The target is the transcriptional modulator of MazE/toxin, MazF, from Streptomycetaceae.

Target sequence: MTPLARGQVWRVQLATKTRAVVIVESDAALEALPGTAVCMMIDETEGAPDTVVTIPLAHPVRGAAVAVDLTALTDKRLRVGEFLGTVDAETMDRISAALRVTLDLT

Starting nanobody, numbered sequentially along the chain: EVQLVESGGGLVQPGGSLTLSCAASGFTGVFFVMAWYRQAPGKKRELVAGILSNGRPIYMDSVKGRFTISRDNAKNSVYLQMNSLRAEDTAVYYCAALPRSRLRRGDLEIYWGQGTLVTVSS

Predicted structure:
Amino acid sequence: MTPLARGQVWRVQLATKTRAVVIVESDAALEALPGTAVCMMIDETEGAPDTVVTIPLAHPVRGAAVAVDLTALTDKRLRVGEFLGTVDAETMDRISAALRVTLDLT
Amino acid sequence: EVQLVESGGGLVQPGGSLTLSCAASGFTGVFFVMAWYRQAPGKKRELVAGILSNGRPIYMDSVKGRFTISRDNAKNSVYLQMNSLRAEDTAVYYCAALPRSRLRRGDLEIYWGQGTLVTVSS
């Protein structure tokens, strides 16, 4: 079973529909504290522009990562879903910058 | 009906300064994000700077140190002070506003202004 890693995109069943999420928890934290992963919700509506808090994605899904929309999901919830791929490093850098702003980090 | 109206565009020499203003009407409350975008001829619209409702600004690298974004929540207005202007800054500048209700639940929709032209030429 492949370890969970930062940047992985999963489609997960939530309340009434499936949602795509990107794992934003560090690899070190995922390894040290298994059982959950902190994820950022992806908005898959068409036409999502680049903003300071929404980061456009083309792959592995088309949409925008919403930096103010964070949730912790269980490993089980993620693994019964569908792995869609991994976000590229440049886009993850932008996601990291958006998190610094939304969480008020230096 | 939400409307955003930009002003302050014009012709300016390289190294000069301009202040753009944008006032929103028809919205009750405070927009979570207000931002400036620009579109040069033949280019896609790009983010320039944004500012959160608590006043925290974010700048794209191309304008950092030259531009200052600010907002007045009581007036639902956002401003862009542009200094040290370069020919590459020539574009139509658009004001944008994002209410918090439009950021989640698959409802990401942005209110846009009509644009104001900034021309930087010698």
């Amino acid at each position: 079973m492949t370890p969970l890693a930062r940047g992985q995109v999963w489609r997960v069943q939530l309340a009434t529909k499936t949602r795509a999420v990107v794992i934003v928890e560090s690899d070190a934290a995922l390894e040290a504290l298994p059982g959950t992963a902190v994820c950022m919700m992806i908005d898959e509506t068409e036409g999502a522009p680049d903003t300071v808090v929404t980061i456009p994605l083309a792959h592995p899904v088309r949409g925008a990562a919403v930096a103010v929309d964070l949730t912790a999901l269980t490993d089980k919830r993620l693994r019964v879903g569908e792995f869609l791929g991994t976000v590229d490093a440049e886009t993850m850098d932008r996601i990291s910058a958006a998190l610094r702003v939304t969480l008020d980090l230096t | 009906e939400v409307q955003l109206v930009e002003s302050g565009g014009g012709l300016v020499q390289p190294g000069g300064s301009l202040t753009l203003s944008c006032a929103a009407s028809g919205f009750t409350g405070v927009f979570f994000v207000m931002a400036w975008y620009r579109q040069a001829p033949g280019k896609k619209r790009e983010l320039v700077a944004g500012i959160l409702s608590n006043g925290r600004p974010i700048y794209m690298d191309s304008v950092k140190g030259r531009f200052t974004i600010s907002r007045d929540n009581a007036k639902n207005s956002v401003y862009l002070q542009m200094n040290s202007l370069r020919a590459e800054d020539t574009a139509v500048y658009y004001c944008a506003a994002l209410p918090r209700s439009r950021l989640r639940r698959g409802d990401l929709e942005i209110y846009w202004g009509q644009g104001t032209l900034v021309t930087v030429s010698s």

All structures and shifts in binding described here are computed predictions, and none has been checked by measurement.

Would R56I make the starting nanobody a better binder?

Prediction: Probably not; it looks worse. The change replaces a long, positive side chain in CDR2 with a branched hydrophobic one. Neither version has a reliable position on the target, so contacts cannot explain the drop.

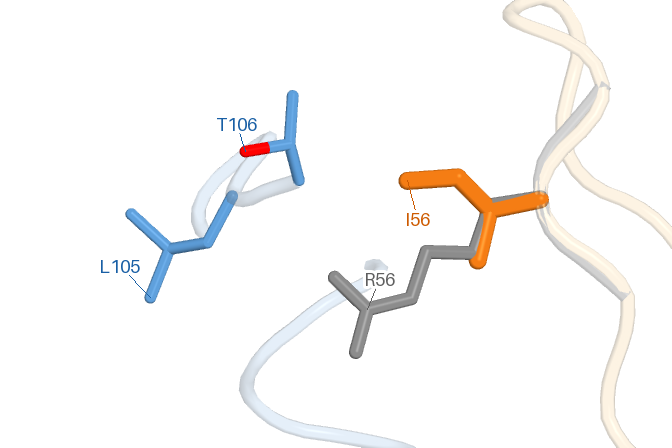
R56I in an overlay near target Leu105 and Thr106, with the old side chain gray, the new one orange and target residues blue. Dashes in these pictures mark polar contacts in a single prediction; the description keeps to bonds found in a majority of the models.

True or false: F32E/G106T and the current lead, still the starting design, should bind about equally?

Prediction: False; the variant binds worse. CDR1 trades an aromatic ring for a negative charge, and CDR3 loses a flexible glycine. With no trustworthy structure, either could be responsible.

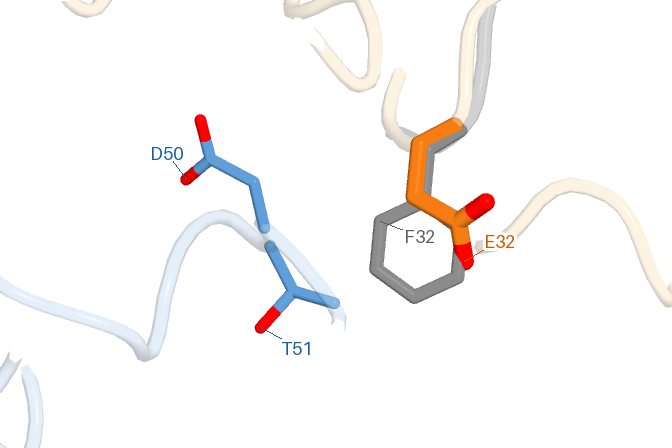
F32E in an overlay, with target Asp50 and Thr51.

How does R56S/R104L change the expected affinity?

Prediction: It probably lowers it. The binder gives up positive charges in CDR2 and CDR3, but the complex is too uncertain to say what either arginine touches.

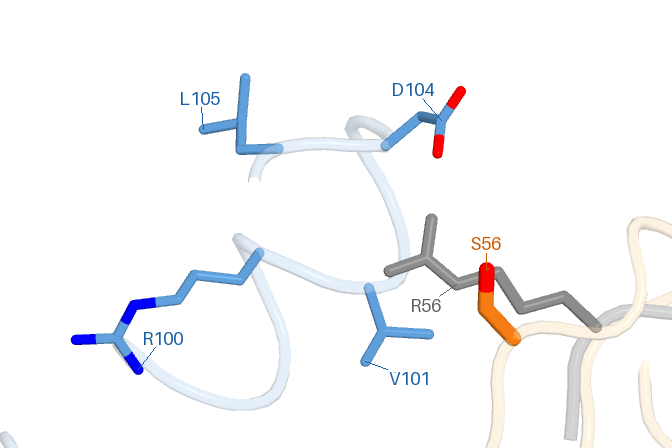
R56S beside target Arg100, Val101, Asp104 and Leu105.

Relative to the current lead, is I58Y/D107R/L108H modelled as tighter or looser?

Prediction: Neither; it is about the same. Two new rings and a charge reversal alter the chemistry considerably, yet the binder's placement stays unresolved. The changes are not kept.

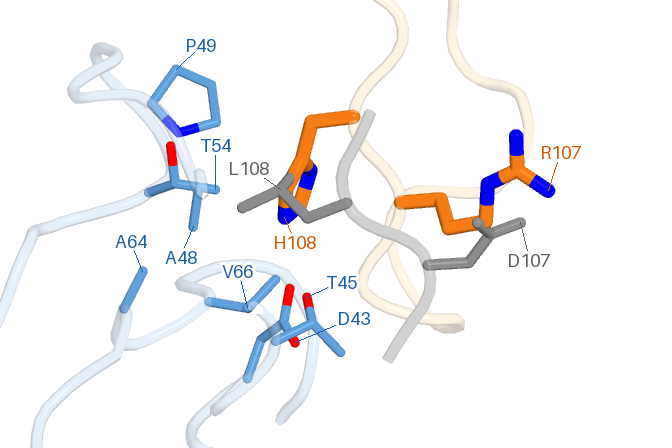
L108H and D107R near target Asp43, Pro49, Thr54 and Val66.

Would L52D/I58G/L108G improve the binder?

Prediction: Probably not; it comes out worse. Three hydrophobic side chains give way to an acid and two glycines. That may remove useful nonpolar surface, though there are no dependable contacts to check this against.

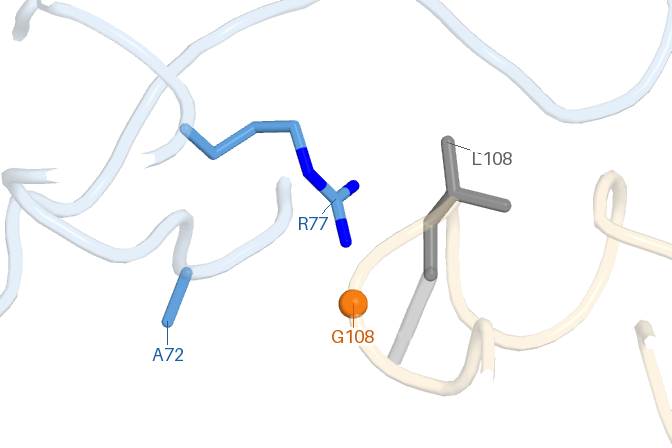
L108G in an overlay, with target Ala72 and Arg77.

Claim: L52F leaves predicted binding about where it is. True or false?

Prediction: False; binding weakens. Phenylalanine keeps this CDR2 position hydrophobic, so its bulk or flat shape may be the trouble. The binding geometry remains unclear, and the starting design stays in front.

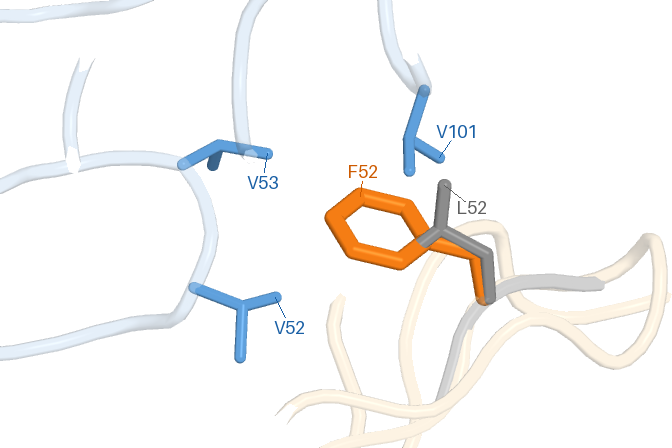
L52F in an overlay, with target Val52, Val53 and Val101.

What does I58L/L108V do to the computed affinity?

Prediction: It probably raises it, and this variant becomes the current lead. The nanobody now takes up a credible position on the target. Its Leu58, in CDR2, rests against target Val52 and the helix residues Ala97 and Val101, while its Val108, in CDR3, meets Pro49 on a target loop.

All these partners are nonpolar, which suits leucine and valine. Moving a branch point and shortening a side chain may improve the fit, but the two changes arrive together and their effects cannot be separated.

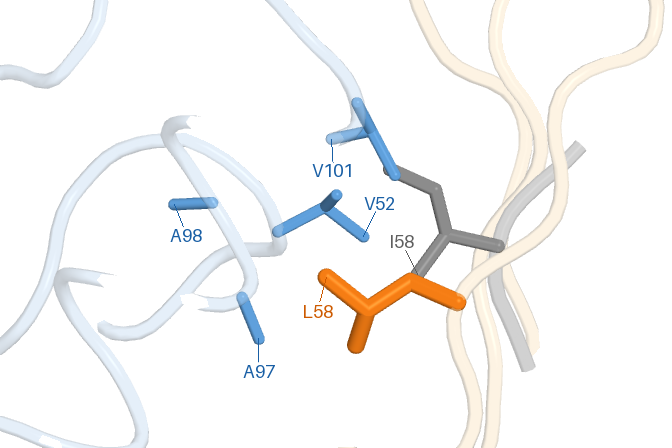
I58L among target Val52, Ala97, Ala98 and Val101.

On this new background, should R56I give a tighter or a looser binder?

Prediction: Much looser. In the current lead, Arg56 lies against target Val101, Asp104 and Leu105, forming a salt bridge to the aspartate and a hydrogen bond to the leucine's backbone. Isoleucine's side chain can make neither bond, and the variant has no convincing placement. This version of CDR2 seems to depend on the arginine as its polar anchor.

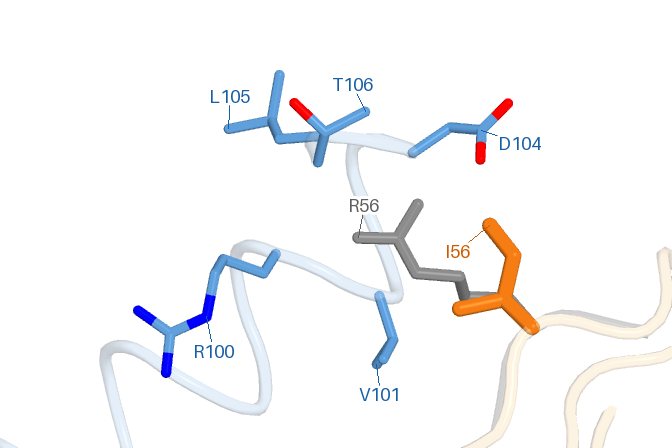
R56I in an overlay, with target Val101, Asp104 and Leu105.

Would V33A/L52N/N54S make the binder better?

Prediction: Probably, yes, and all three changes are carried forward. Binder Leu52 simply leans on target Val101. Asn52 keeps that contact and adds hydrogen bonds to the valine's backbone and to target Asp104. Binder Ser54 also hydrogen bonds to this aspartate, which Asn54 only grazes. In CDR1, the smaller Ala33 gives up most of Val33's contact with target Val52.

Elsewhere, binder Arg56 gains contact with target Thr106, binder Phe32 leaves target Val68, and binder Asp61 comes near another negative charge, target Glu90. The new hydrogen bonds plausibly outweigh the costs, although no single change can be credited.

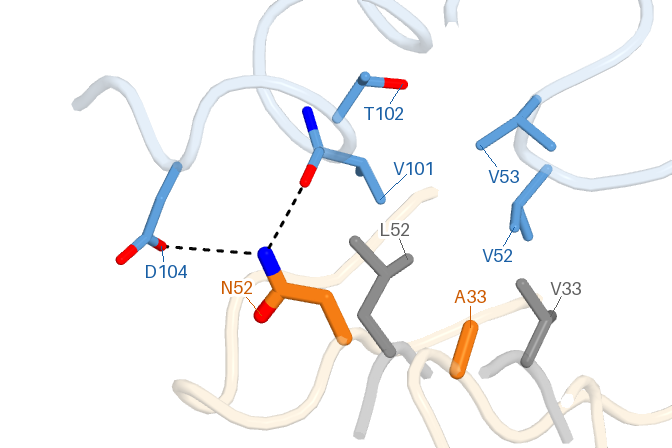
L52N and V33A with target Val52, Val101 and Asp104.

True or false: G50V is expected to bind about as well as the current lead?

Prediction: False; it binds far worse. Binder Gly50, in CDR2, just brushes target Val52, and with valine in its place the complex becomes uncertain. A hydrophobic neighbor might seem to invite a hydrophobic side chain, but there is probably no room for one here.

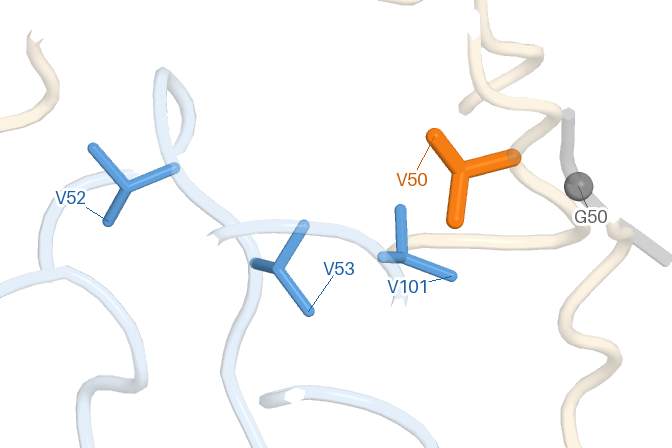
G50V near target Val52, Val53 and Val101.

How does R56I change predicted affinity now that the binder carries Ala33, Asn52 and Ser54?

Prediction: It probably raises it, giving a new current lead. Arg56's salt bridge to target Asp104 and its hydrogen bond to the backbone of target Leu105 both disappear. Ile56 instead nestles against target Arg100, Val101, Asp104 and Thr106, where even the polar residues offer some carbon surface.

The same change hurts on both earlier backgrounds, so context matters. A reasonable inference is that binder Asn52 and Ser54 now satisfy the target's aspartate, freeing position 56 to contribute through shape.

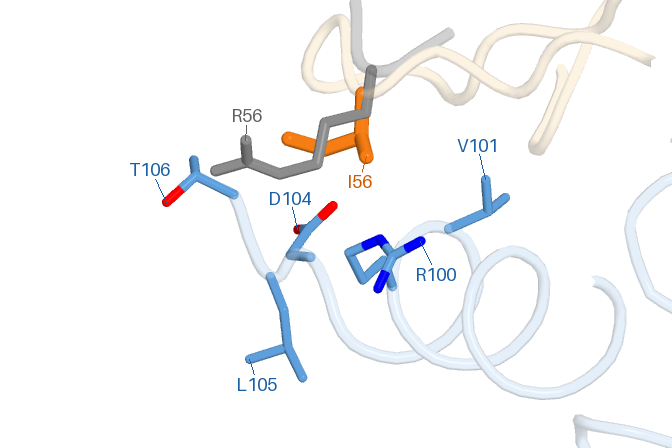
R56I with target Arg100, Val101, Asp104 and Thr106.

Against the current lead, does N52I/L58S/L98Q come out tighter or looser in the modelling?

Prediction: Far looser, with no reliable placement left. Isoleucine cannot reproduce binder Asn52's hydrogen bonds to target Val101 and Asp104. Serine is small and polar for the nonpolar patch that binder Leu58 covers. Leu98, in CDR3, only skims target Thr51 and Val52, so the first two changes are the likelier culprits, though none is tested alone.

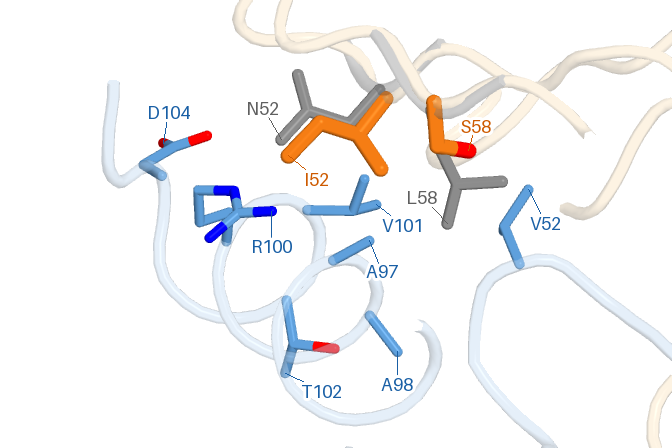
L58S and N52I in an overlay, with target Val52, Ala97, Val101 and Asp104.

Would A33Y/V108L be an improvement?

Prediction: Probably not; it looks worse. Where binder Ala33 hardly reaches target Val52, Tyr33 presses against target Val52, Val53 and Val101. Binder Leu108 keeps valine's contact with target Pro49 and adds Thr51. However, binder Phe32 loses its hold on target Val53. The bigger side chains touch more of the target, but may disturb the fit around them.

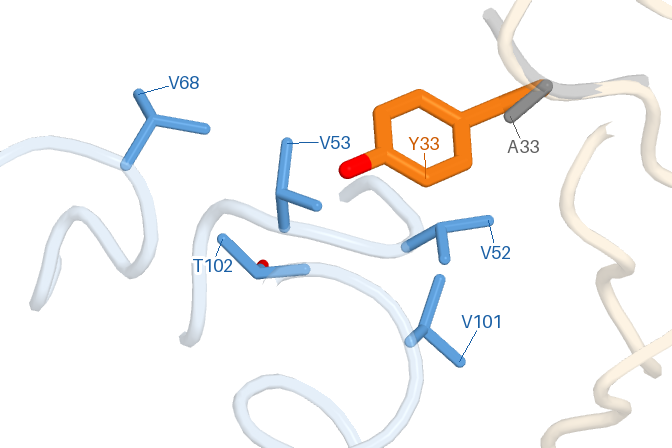
A33Y with target Val52, Val53, Val68 and Val101.

Claim: R105K and the current lead have about equal predicted affinity. True or false?

Prediction: True, they are about equal. Arg105, in CDR3, forms a salt bridge with target Asp69 but also sits near the positive target Arg19. Lys105 does neither and makes only glancing contact with target Asp43. Losing an attraction and a repulsion together may cancel out. The arginine stays.

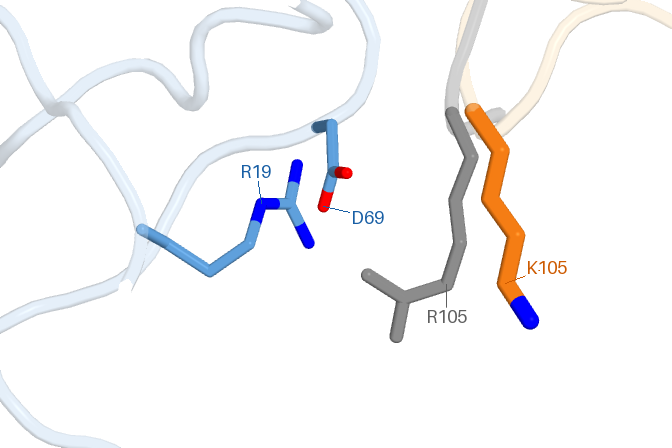
R105K with target Arg19 and Asp69.

How does S54Q/P57I/G106K affect the expected affinity?

Prediction: It probably lowers it. Binder Gln54 still touches target Asp104 but lacks serine's hydrogen bond. Binder position 57 makes only faint contact with target Val101 either way. In CDR3, Gly106 lightly touches target Asp43, Pro49, Thr54 and Val66, whereas Lys106 finds no lasting partner. The framework's Leu47 also parts from target Thr51. The missing hydrogen bond and a less flexible CDR3 could both contribute.

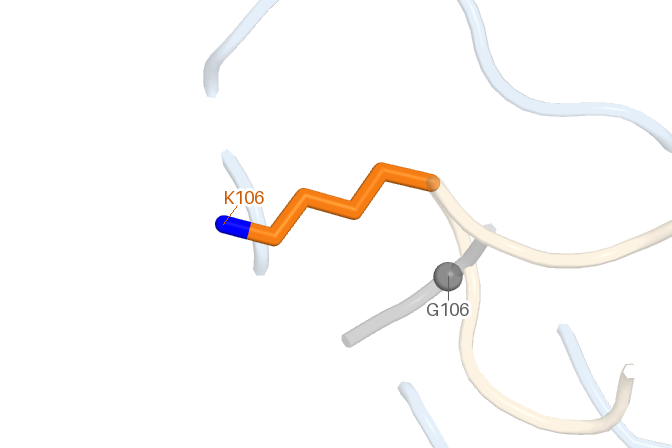
G106K in an overlay, with no target residue near enough to draw.

Is F32V/A33M/R104E likely to be tighter or looser than the current lead?

Prediction: Much looser, and its position on the target becomes unclear. Valine removes the ring that binder Phe32 sets against target Val53, and methionine adds bulk where binder Ala33 just reaches target Val52. Binder Arg104 pairs with target Asp69, so glutamate would put one acid beside another. Any of these could drive the loss.

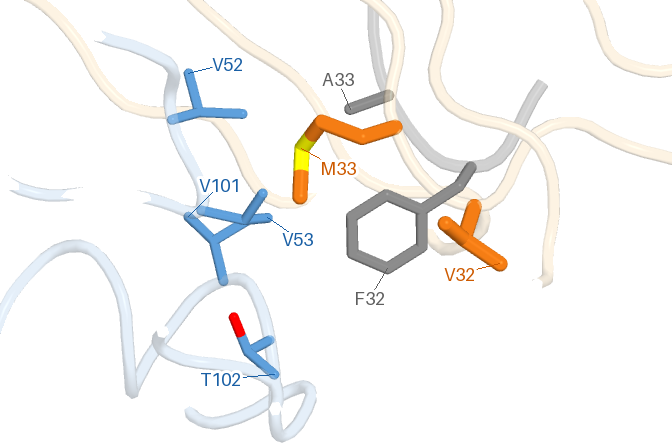
A33M and F32V in an overlay, with target Val52, Val53 and Val101.

The best design overall carries V33A/L52N/N54S/R56I/I58L/L108V. It is predicted to bind far better than the start, with moderate confidence in its modelled interface.

Final sequence: EVQLVESGGGLVQPGGSLTLSCAASGFTGVFFAMAWYRQAPGKKRELVAGINSSGIPLYMDSVKGRFTISRDNAKNSVYLQMNSLRAEDTAVYYCAALPRSRLRRGDVEIYWGQGTLVTVSS

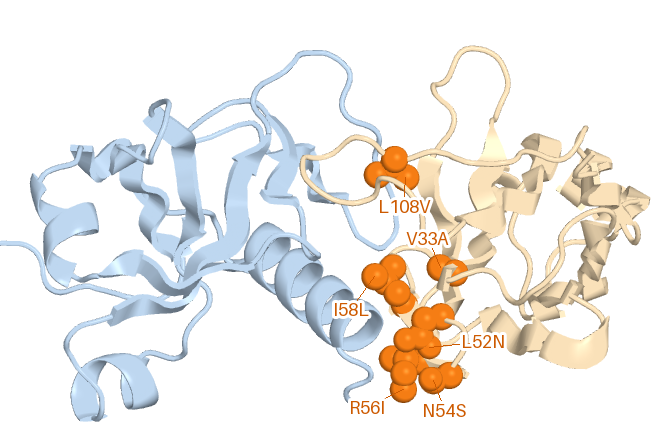
The whole final complex, with the target pale blue, the binder pale orange and side chains that differ from the start as orange spheres.

For this target, the predictions favor a CDR2 that combines nonpolar fit with short hydrogen bonding groups. Binder Leu58 covers target Val52, Ala97 and Val101, while binder Asn52 and Ser54 engage target Asp104, the asparagine also bonding to the backbone of target Val101. Binder position 56 favors isoleucine when that polar pair and Ala33 are present, and arginine in the backgrounds without them.

Around this core, the favored design sets hydrophobic Phe32, Leu103 and Val108 against target Val53, Val68 and Pro49, respectively. Its Arg104 and Arg105 offer positive charge to target Asp69, though lysine does about as well at 105. The framework takes part too: Tyr37 hydrogen bonds to the backbone of target Asp50, Leu47 lies against target Thr51 and Val52, and Met60 meets target Arg94.

The clearest thing to avoid is valine's bulk in place of binder Gly50. Less certainly, since these changes come in groups, the predictions also disfavor large side chains at binder position 33, losing the hydrogen bonds at 52 and 54, a small polar residue at 58, and an acid at 32 or 104.